The target is an HTH hxlR-type domain-containing protein from the Terrabacteria group: MFPRNTDVPVDTDPVTTDDSRDSPLDQACTVLEVVNRISGKWAIGILLLTTRGPMRFTELEREINGISRRMLTLTLRNLERDGLLTRTVHPTVPPRTEYEATPIARELYQTLLALTDWADRHGDTIATARETYDEQRIPTTSRQT

The starting design is a minibinder of 68 residues: RKSAAEENREFFRENLRMYRKILGDEVEWAERQVRRAEKLGLSPVAAGLAFFRILVAAERRAEERRRQ

A model of the two together, with the target as the first chain:
Amino acid sequence: MFPRNTDVPVDTDPVTTDDSRDSPLDQACTVLEVVNRISGKWAIGILLLTTRGPMRFTELEREINGISRRMLTLTLRNLERDGLLTRTVHPTVPPRTEYEATPIARELYQTLLALTDWADRHGDTIATARETYDEQRIPTTSRQT
Amino acid sequence: RKSAAEENREFFRENLRMYRKILGDEVEWAERQVRRAEKLGLSPVAAGLAFFRILVAAERRAEERRRQ
Repeated sequence: MFPRNTDVPVDTDPVTTDDSRDSPLDQACTVLEVVNRISGKWAIGILLLTTRGPMRFTELEREINGISRRMLTLTLRNLERDGLLTRTVHPTVPPRTEYEATPIARELYQTLLALTDWADRHGDTIATARETYDEQRIPTTSRQT
Repeated sequence: RKSAAEENREFFRENLRMYRKILGDEVEWAERQVRRAEKLGLSPVAAGLAFFRILVAAERRAEERRRQ
């Protein structure tokens, strides 16, 4: 018996989008998309530079060797779209546009560091567990040395 | 097609070049970290995160020097 969601018989809940909002699959897709974005070739450097403070487009272009203006524009746009970067236009003469990492980007960075710290601390244990598992599954030769 | 280890090596070497200015005096230290990581055959996401950690650690090392 389900105390809250009365199933089916007179269920007027939209079956459609509620799964997408709270679904573990949707949350995992969003997280993986963001992690994949920040792991990309250019995004990491842009976020690190903008974590220190506001950066102009030309400053970013100069600090990242080999990035084209097209790729820098695209990467900045995608990071802004994901909420990882803010773009601010200062009303100077001429106007000055600056980019800075958002608070959620700083949180994501700390989360990613914690995950890599965990992996580093347990790397030998994980490697040993894999070897033990593989030795038990691989029939003979590598164990009989 | 390239193996995962070859793709890792190219990824890490290119990132060292791209971020040489950010790395500054920490380039040799970062190169040592990259040599360990490039052998692991990491997925693209894992390789990006590994380099991210190297880059941030290099910045922290440089920051400590400036504070002293």

The target site is mostly helical. Its hydrophobic residues include Ile38, Trp42, Ile44, Leu47, Leu48, Leu49, Leu112 and Leu113, and its charged or polar ones include Lys41, Arg52, Glu63, Asn65 and Asp117. Every structure and binding outcome here is computed rather than measured.

Each mutant is made from the parent, the best binder so far. The first parent is the starting design, which cannot be placed reliably on the target.

Q: What happens on mutating the binder's lysine 21 to isoleucine and arginine 53 to lysine?

A: Computed binding goes down, so the parent stays. Neither design docks reliably enough for contacts to explain the loss, and it cannot be assigned to either mutation alone.

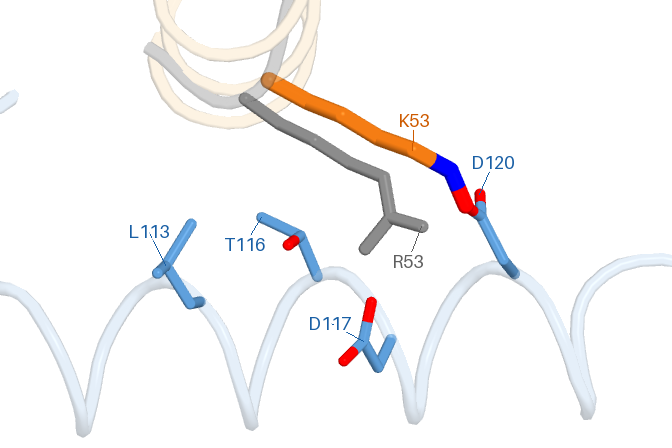
Arginine 53 to lysine, with the old side chain gray, the new one orange, and target Leu113, Thr116, Asp117 and Asp120 blue. Each close-up shows one of several predicted models, with close polar atoms joined by dashes; only those that persist from model to model count as bonds in the text.

Q: How does lysine 21 to arginine, in the binder's second helix, fare?

A: Predicted binding is about the same, and the mutation is not kept. The positive charge is preserved, and the binder's placement remains uncertain.

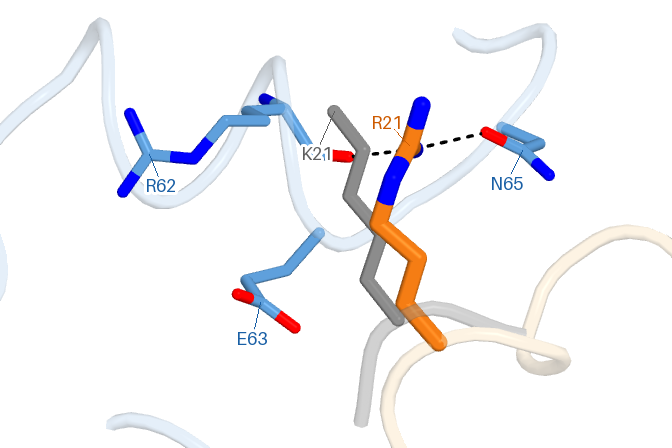
Lysine 21 to arginine, with target Arg62, Glu63 and Asn65.

Q: What is the effect of glutamate 59 to leucine, in the fourth helix?

A: It is predicted to diminish binding and is dropped. An acidic side chain becomes hydrophobic, but without a dependable model of either complex, no particular contact can be blamed.

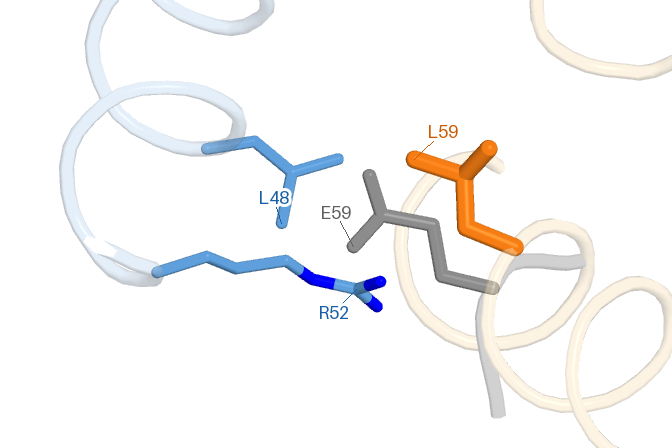
Glutamate 59 to leucine, with target Leu48 and Arg52.

Q: What about tyrosine 19 to leucine together with glutamate 59 to alanine?

A: Computed binding goes down, and neither is kept. The second helix loses an aromatic ring and the fourth a negative charge. Their effects cannot be separated, and neither design offers trustworthy contacts.

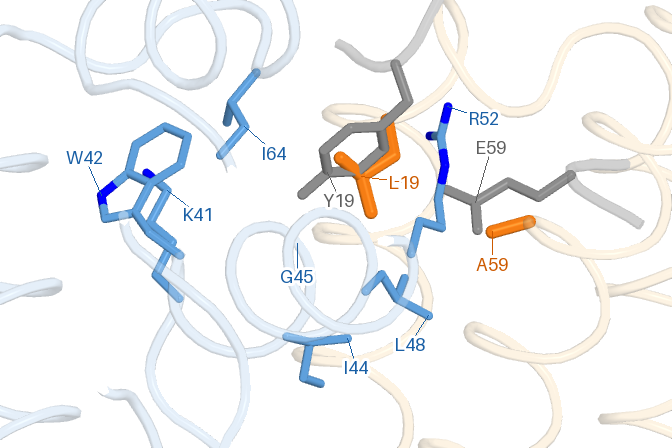
Tyrosine 19 to leucine and glutamate 59 to alanine, with target residues including Trp42, Ile44, Leu48 and Arg52.

Q: What follows from arginine 60 to lysine, in the fourth helix?

A: Computed binding holds roughly steady, so the parent remains. Trading one basic side chain for another leaves the docking unresolved.

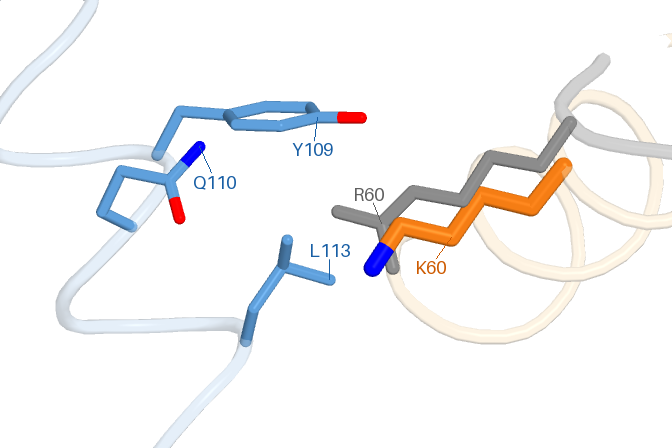
Arginine 60 to lysine, with target Tyr109, Gln110 and Leu113.

Q: How does the design respond to isoleucine 22 to lysine, in the second helix?

A: This mutation is predicted to diminish binding and is set aside. A branched hydrophobic side chain becomes flexible and charged, though both complexes are too uncertain to show why that matters.

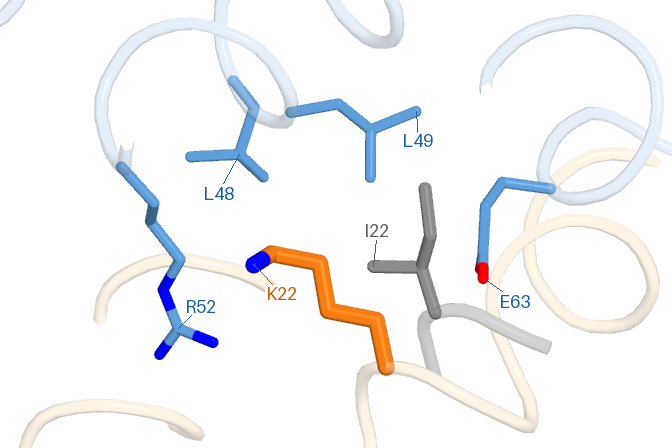
Isoleucine 22 to lysine, with target Leu48, Leu49, Arg52 and Glu63.

Q: What does lysine 21 to glutamine do?

A: It leaves predicted binding essentially unchanged and is not adopted. The side chain stays polar but loses its charge, which seems to matter little in a binder with no settled position.

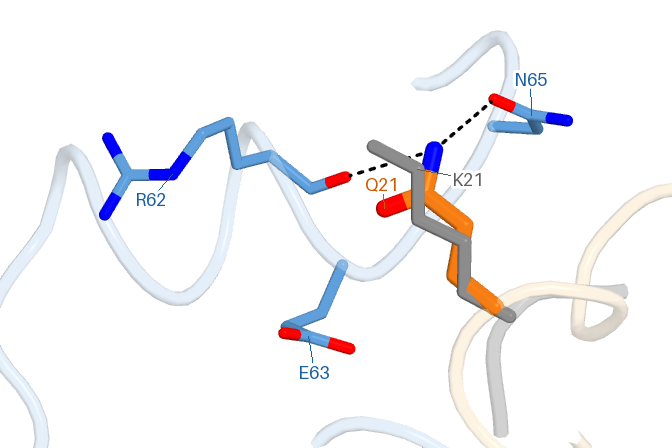
Lysine 21 to glutamine, with target Arg62, Glu63 and Asn65.

Q: And isoleucine 22 to methionine?

A: Computed binding hardly moves, and the starting design remains the parent. Methionine, unlike lysine, keeps the position hydrophobic. That may be why it is tolerated, but there are no reliable contacts to confirm it.

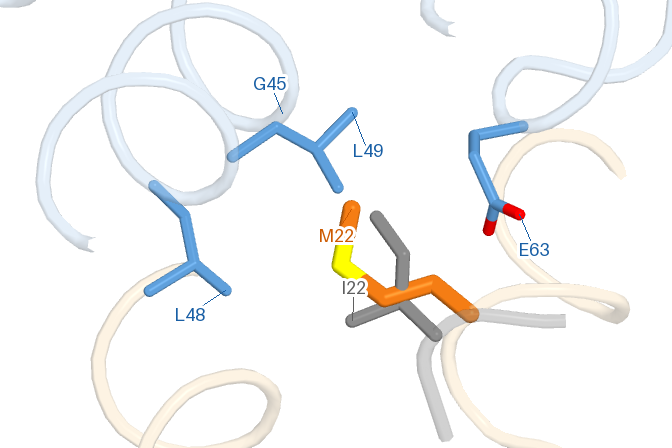
Isoleucine 22 to methionine, with target Gly45, Leu48, Leu49 and Glu63.

Q: What comes of arginine 53 to alanine, in the fourth helix?

A: It is predicted to boost binding greatly, and this mutant becomes the parent. The binder now takes a well-defined position, with its Ala53 against target Leu112. A plausible reading is that the long, charged arginine keeps the helix from settling onto a hydrophobic surface where a methyl group fits. Lysine, tried earlier alongside another mutation, is also long and charged.

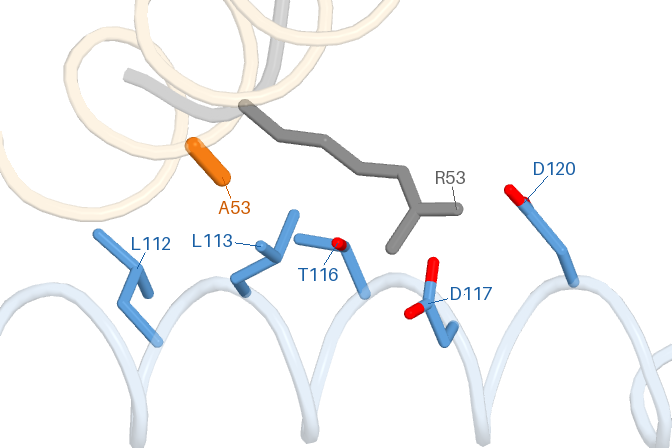
Arginine 53 to alanine, with target Leu112, Leu113, Thr116, Asp117 and Asp120.

Q: With Ala53 in the binder, what is the effect of lysine 21 to methionine?

A: Computed binding goes down, so lysine stays. In the parent, Lys21 hydrogen-bonds to the backbone of target Arg62 and rests against target Glu63, whereas methionine only grazes them. Its side chain cannot donate that hydrogen bond, which probably contributes to the loss. Arginine and glutamine, both tolerated in the earlier parent, are donors.

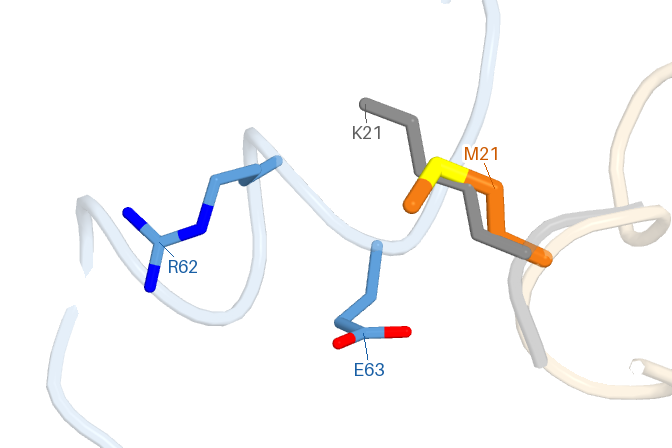
Lysine 21 to methionine, with target Arg62 and Glu63.

Q: How does phenylalanine 52 to isoleucine, in the fourth helix, turn out?

A: The mutation is predicted to diminish binding and is discarded. The binder's Phe52 lies against target Ile44, Leu47 and Leu112. Isoleucine keeps Ile44 and Leu112 but trades Leu47 for target Ile38. Elsewhere, binder Val45 loses target Val35, and binder Phe51 loses target Ile44. The larger, flat ring may therefore support the seating of the whole helix.

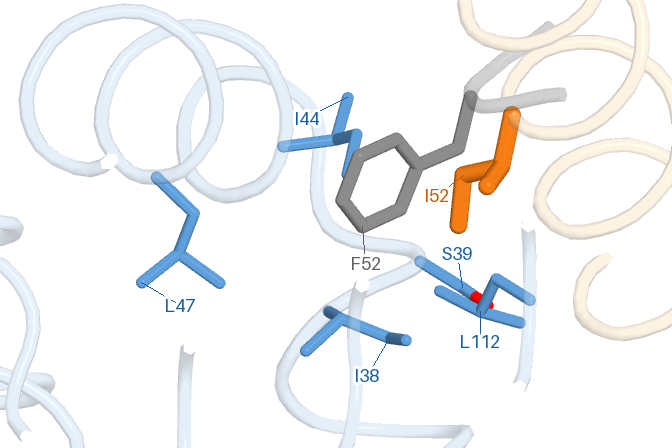
Phenylalanine 52 to isoleucine, with target Ile38, Ser39, Ile44, Leu47 and Leu112.

Q: What happens with methionine 18 to phenylalanine, in the second helix?

A: Computed binding goes down sharply, and the parent is retained. Its Met18 nestles against target Lys41 and Trp42 and forms a backbone-to-backbone hydrogen bond with target Asn65. The mutant no longer docks convincingly. Both side chains are hydrophobic, so shape is the likely problem: methionine can bend into spaces that exclude a rigid ring.

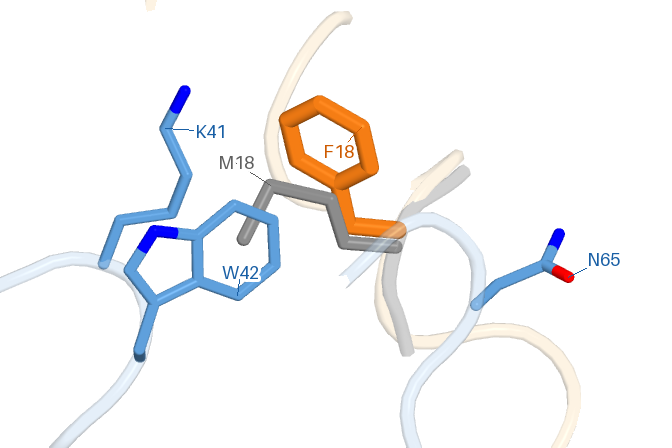
Methionine 18 to phenylalanine, with target Lys41, Trp42 and Asn65.

Q: What results from pairing lysine 21 to tyrosine with isoleucine 22 to phenylalanine?

A: Together they are predicted to diminish binding severely, and neither is carried forward. The parent's Lys21 engages target Arg62 and Glu63, and its Ile22 touches target Leu49, but the mutant has no dependable placement. Adjacent aromatic rings may crowd this part of the interface, although either mutation could be responsible.

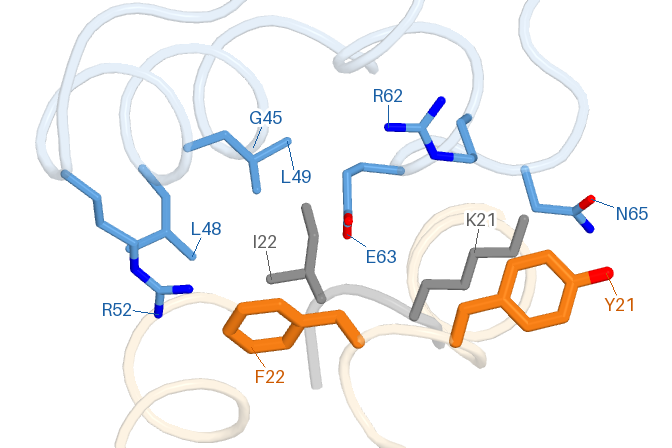
Lysine 21 to tyrosine and isoleucine 22 to phenylalanine, with target residues including Leu48, Leu49, Arg62 and Glu63.

Q: How does isoleucine 22 to leucine compare with the parent?

A: Computed binding goes down by a wide margin, so isoleucine stays. The binder's Ile22 contacts target Leu49, while leucine reaches both Leu48 and Leu49, so the contacts do not explain the loss. This parent may be sensitive to side-chain shape here; methionine's neutral result comes from a parent without a defined docking position.

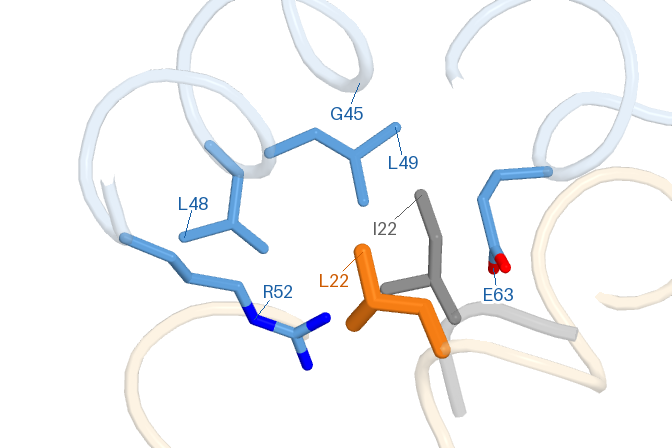
Isoleucine 22 to leucine, with target Gly45, Leu48, Leu49, Arg52 and Glu63.

Q: What is the outcome of valine 45 to proline, in the fourth helix?

A: Computed binding goes up, and Pro45 joins Ala53 in the new parent. Valine sits against target Val35, whereas proline only brushes target Val35, Asn36 and Ser39. These lighter contacts do not account for the gain. Proline restricts the backbone and is often accommodated near the start of a helix, so it may help set the binder's local shape.

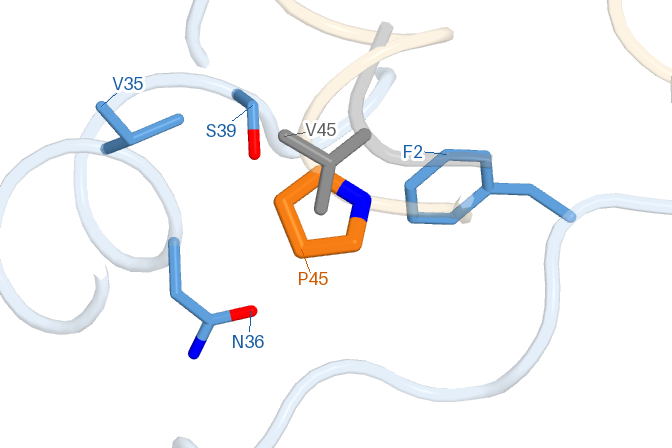
Valine 45 to proline, with target Phe2, Val35, Asn36 and Ser39.

Q: What do phenylalanine 11 to aspartate and asparagine 15 to aspartate do together?

A: The pair is predicted to diminish binding greatly and is rejected. The parent's Phe11, in the first helix, leans on target Phe2, and its Asn15, in the following loop, lightly touches target Lys41 and Ile44. With both aspartates, the binder's position becomes uncertain. Losing the ring or placing negative charges near hydrophobic residues could be costly, but this mutant cannot distinguish the two.

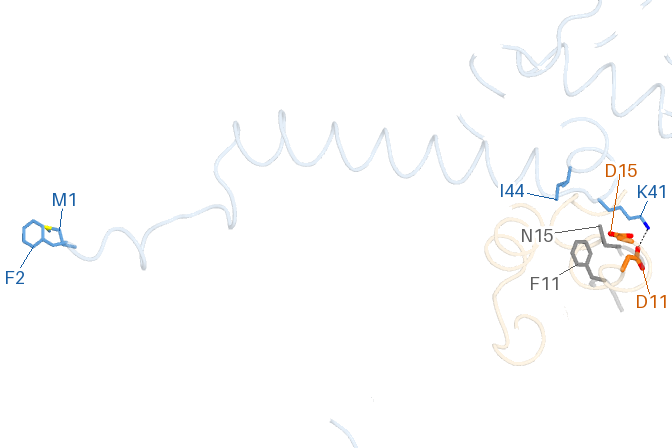
Phenylalanine 11 to aspartate and asparagine 15 to aspartate, with target Met1, Phe2, Lys41 and Ile44.

Q: What about leucine 16 to proline, in the second helix, with valine 34 to isoleucine, in the third?

A: Computed binding goes up substantially, and both are carried forward. Neither position makes a consistent target contact before or after, but the binder shifts on the target. Its Phe11 gains contacts with target Lys41, Trp42 and Ile64. Meanwhile, its Met18 leaves Lys41 and Trp42, and its Glu14 loses a salt bridge to Lys41. The effect seems indirect, perhaps through rearrangement of the binder's helices, and neither mutation can be credited alone.

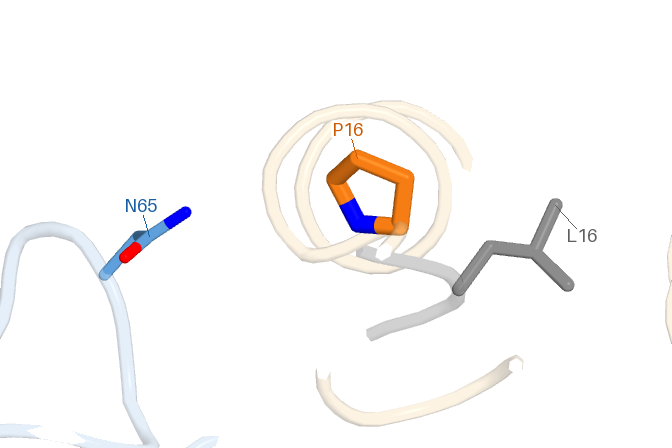
Leucine 16 to proline, with the old binder laid onto the new pose and target Asn65 shown.

The best design overall combines arginine 53 to alanine, valine 45 to proline, leucine 16 to proline and valine 34 to isoleucine. Its interface is modelled with confidence, and its predicted binding is far better than the starting design's.

Its sequence is: RKSAAEENREFFRENPRMYRKILGDEVEWAERQIRRAEKLGLSPPAAGLAFFAILVAAERRAEERRRQ

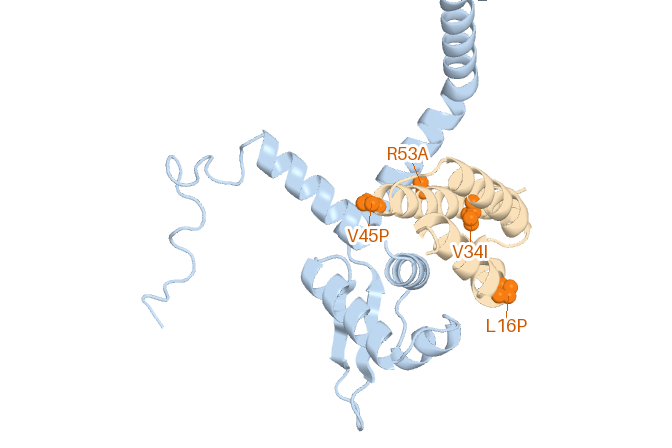
The whole final complex, with the target pale blue, the binder pale orange, and side chains that differ from the start as orange spheres.

The predictions favor a binder whose fourth helix presents a hydrophobic face. Its Phe52 meets target Ile38, Ile44, Leu47, Leu48 and Leu112, and the ring is preferred to isoleucine. Around it, binder Phe51 covers target Ile44, binder Leu55 covers target Leu48, and binder Ala57 touches target Thr116. Binder Val56 lies against target Tyr109, Leu112 and Leu113. From the other helices, binder Phe11 meets target Lys41, Trp42 and Ile64, while binder Met18 and Ile22 share target Leu49.

Complementary polar groups complete the modelled interface. Binder Lys21 forms a salt bridge with target Glu63, and binder Arg60 with target Asp117. Binder Glu59 pairs with target Arg52 and hydrogen-bonds to target Tyr109, while binder Glu14 and Asn15 hydrogen-bond with target Asn65.

On the binder, the predictions also favor a small alanine at 53, proline at 45, and Pro16 together with Ile34, although these last three make little or no direct contact. They disfavor a long basic side chain at 53, an aromatic ring at 18, hydrophobic replacements at 21 or 59, and paired aspartates at 11 and 15. At 22 they favor keeping isoleucine, since even its isomer leucine carries a large computed cost.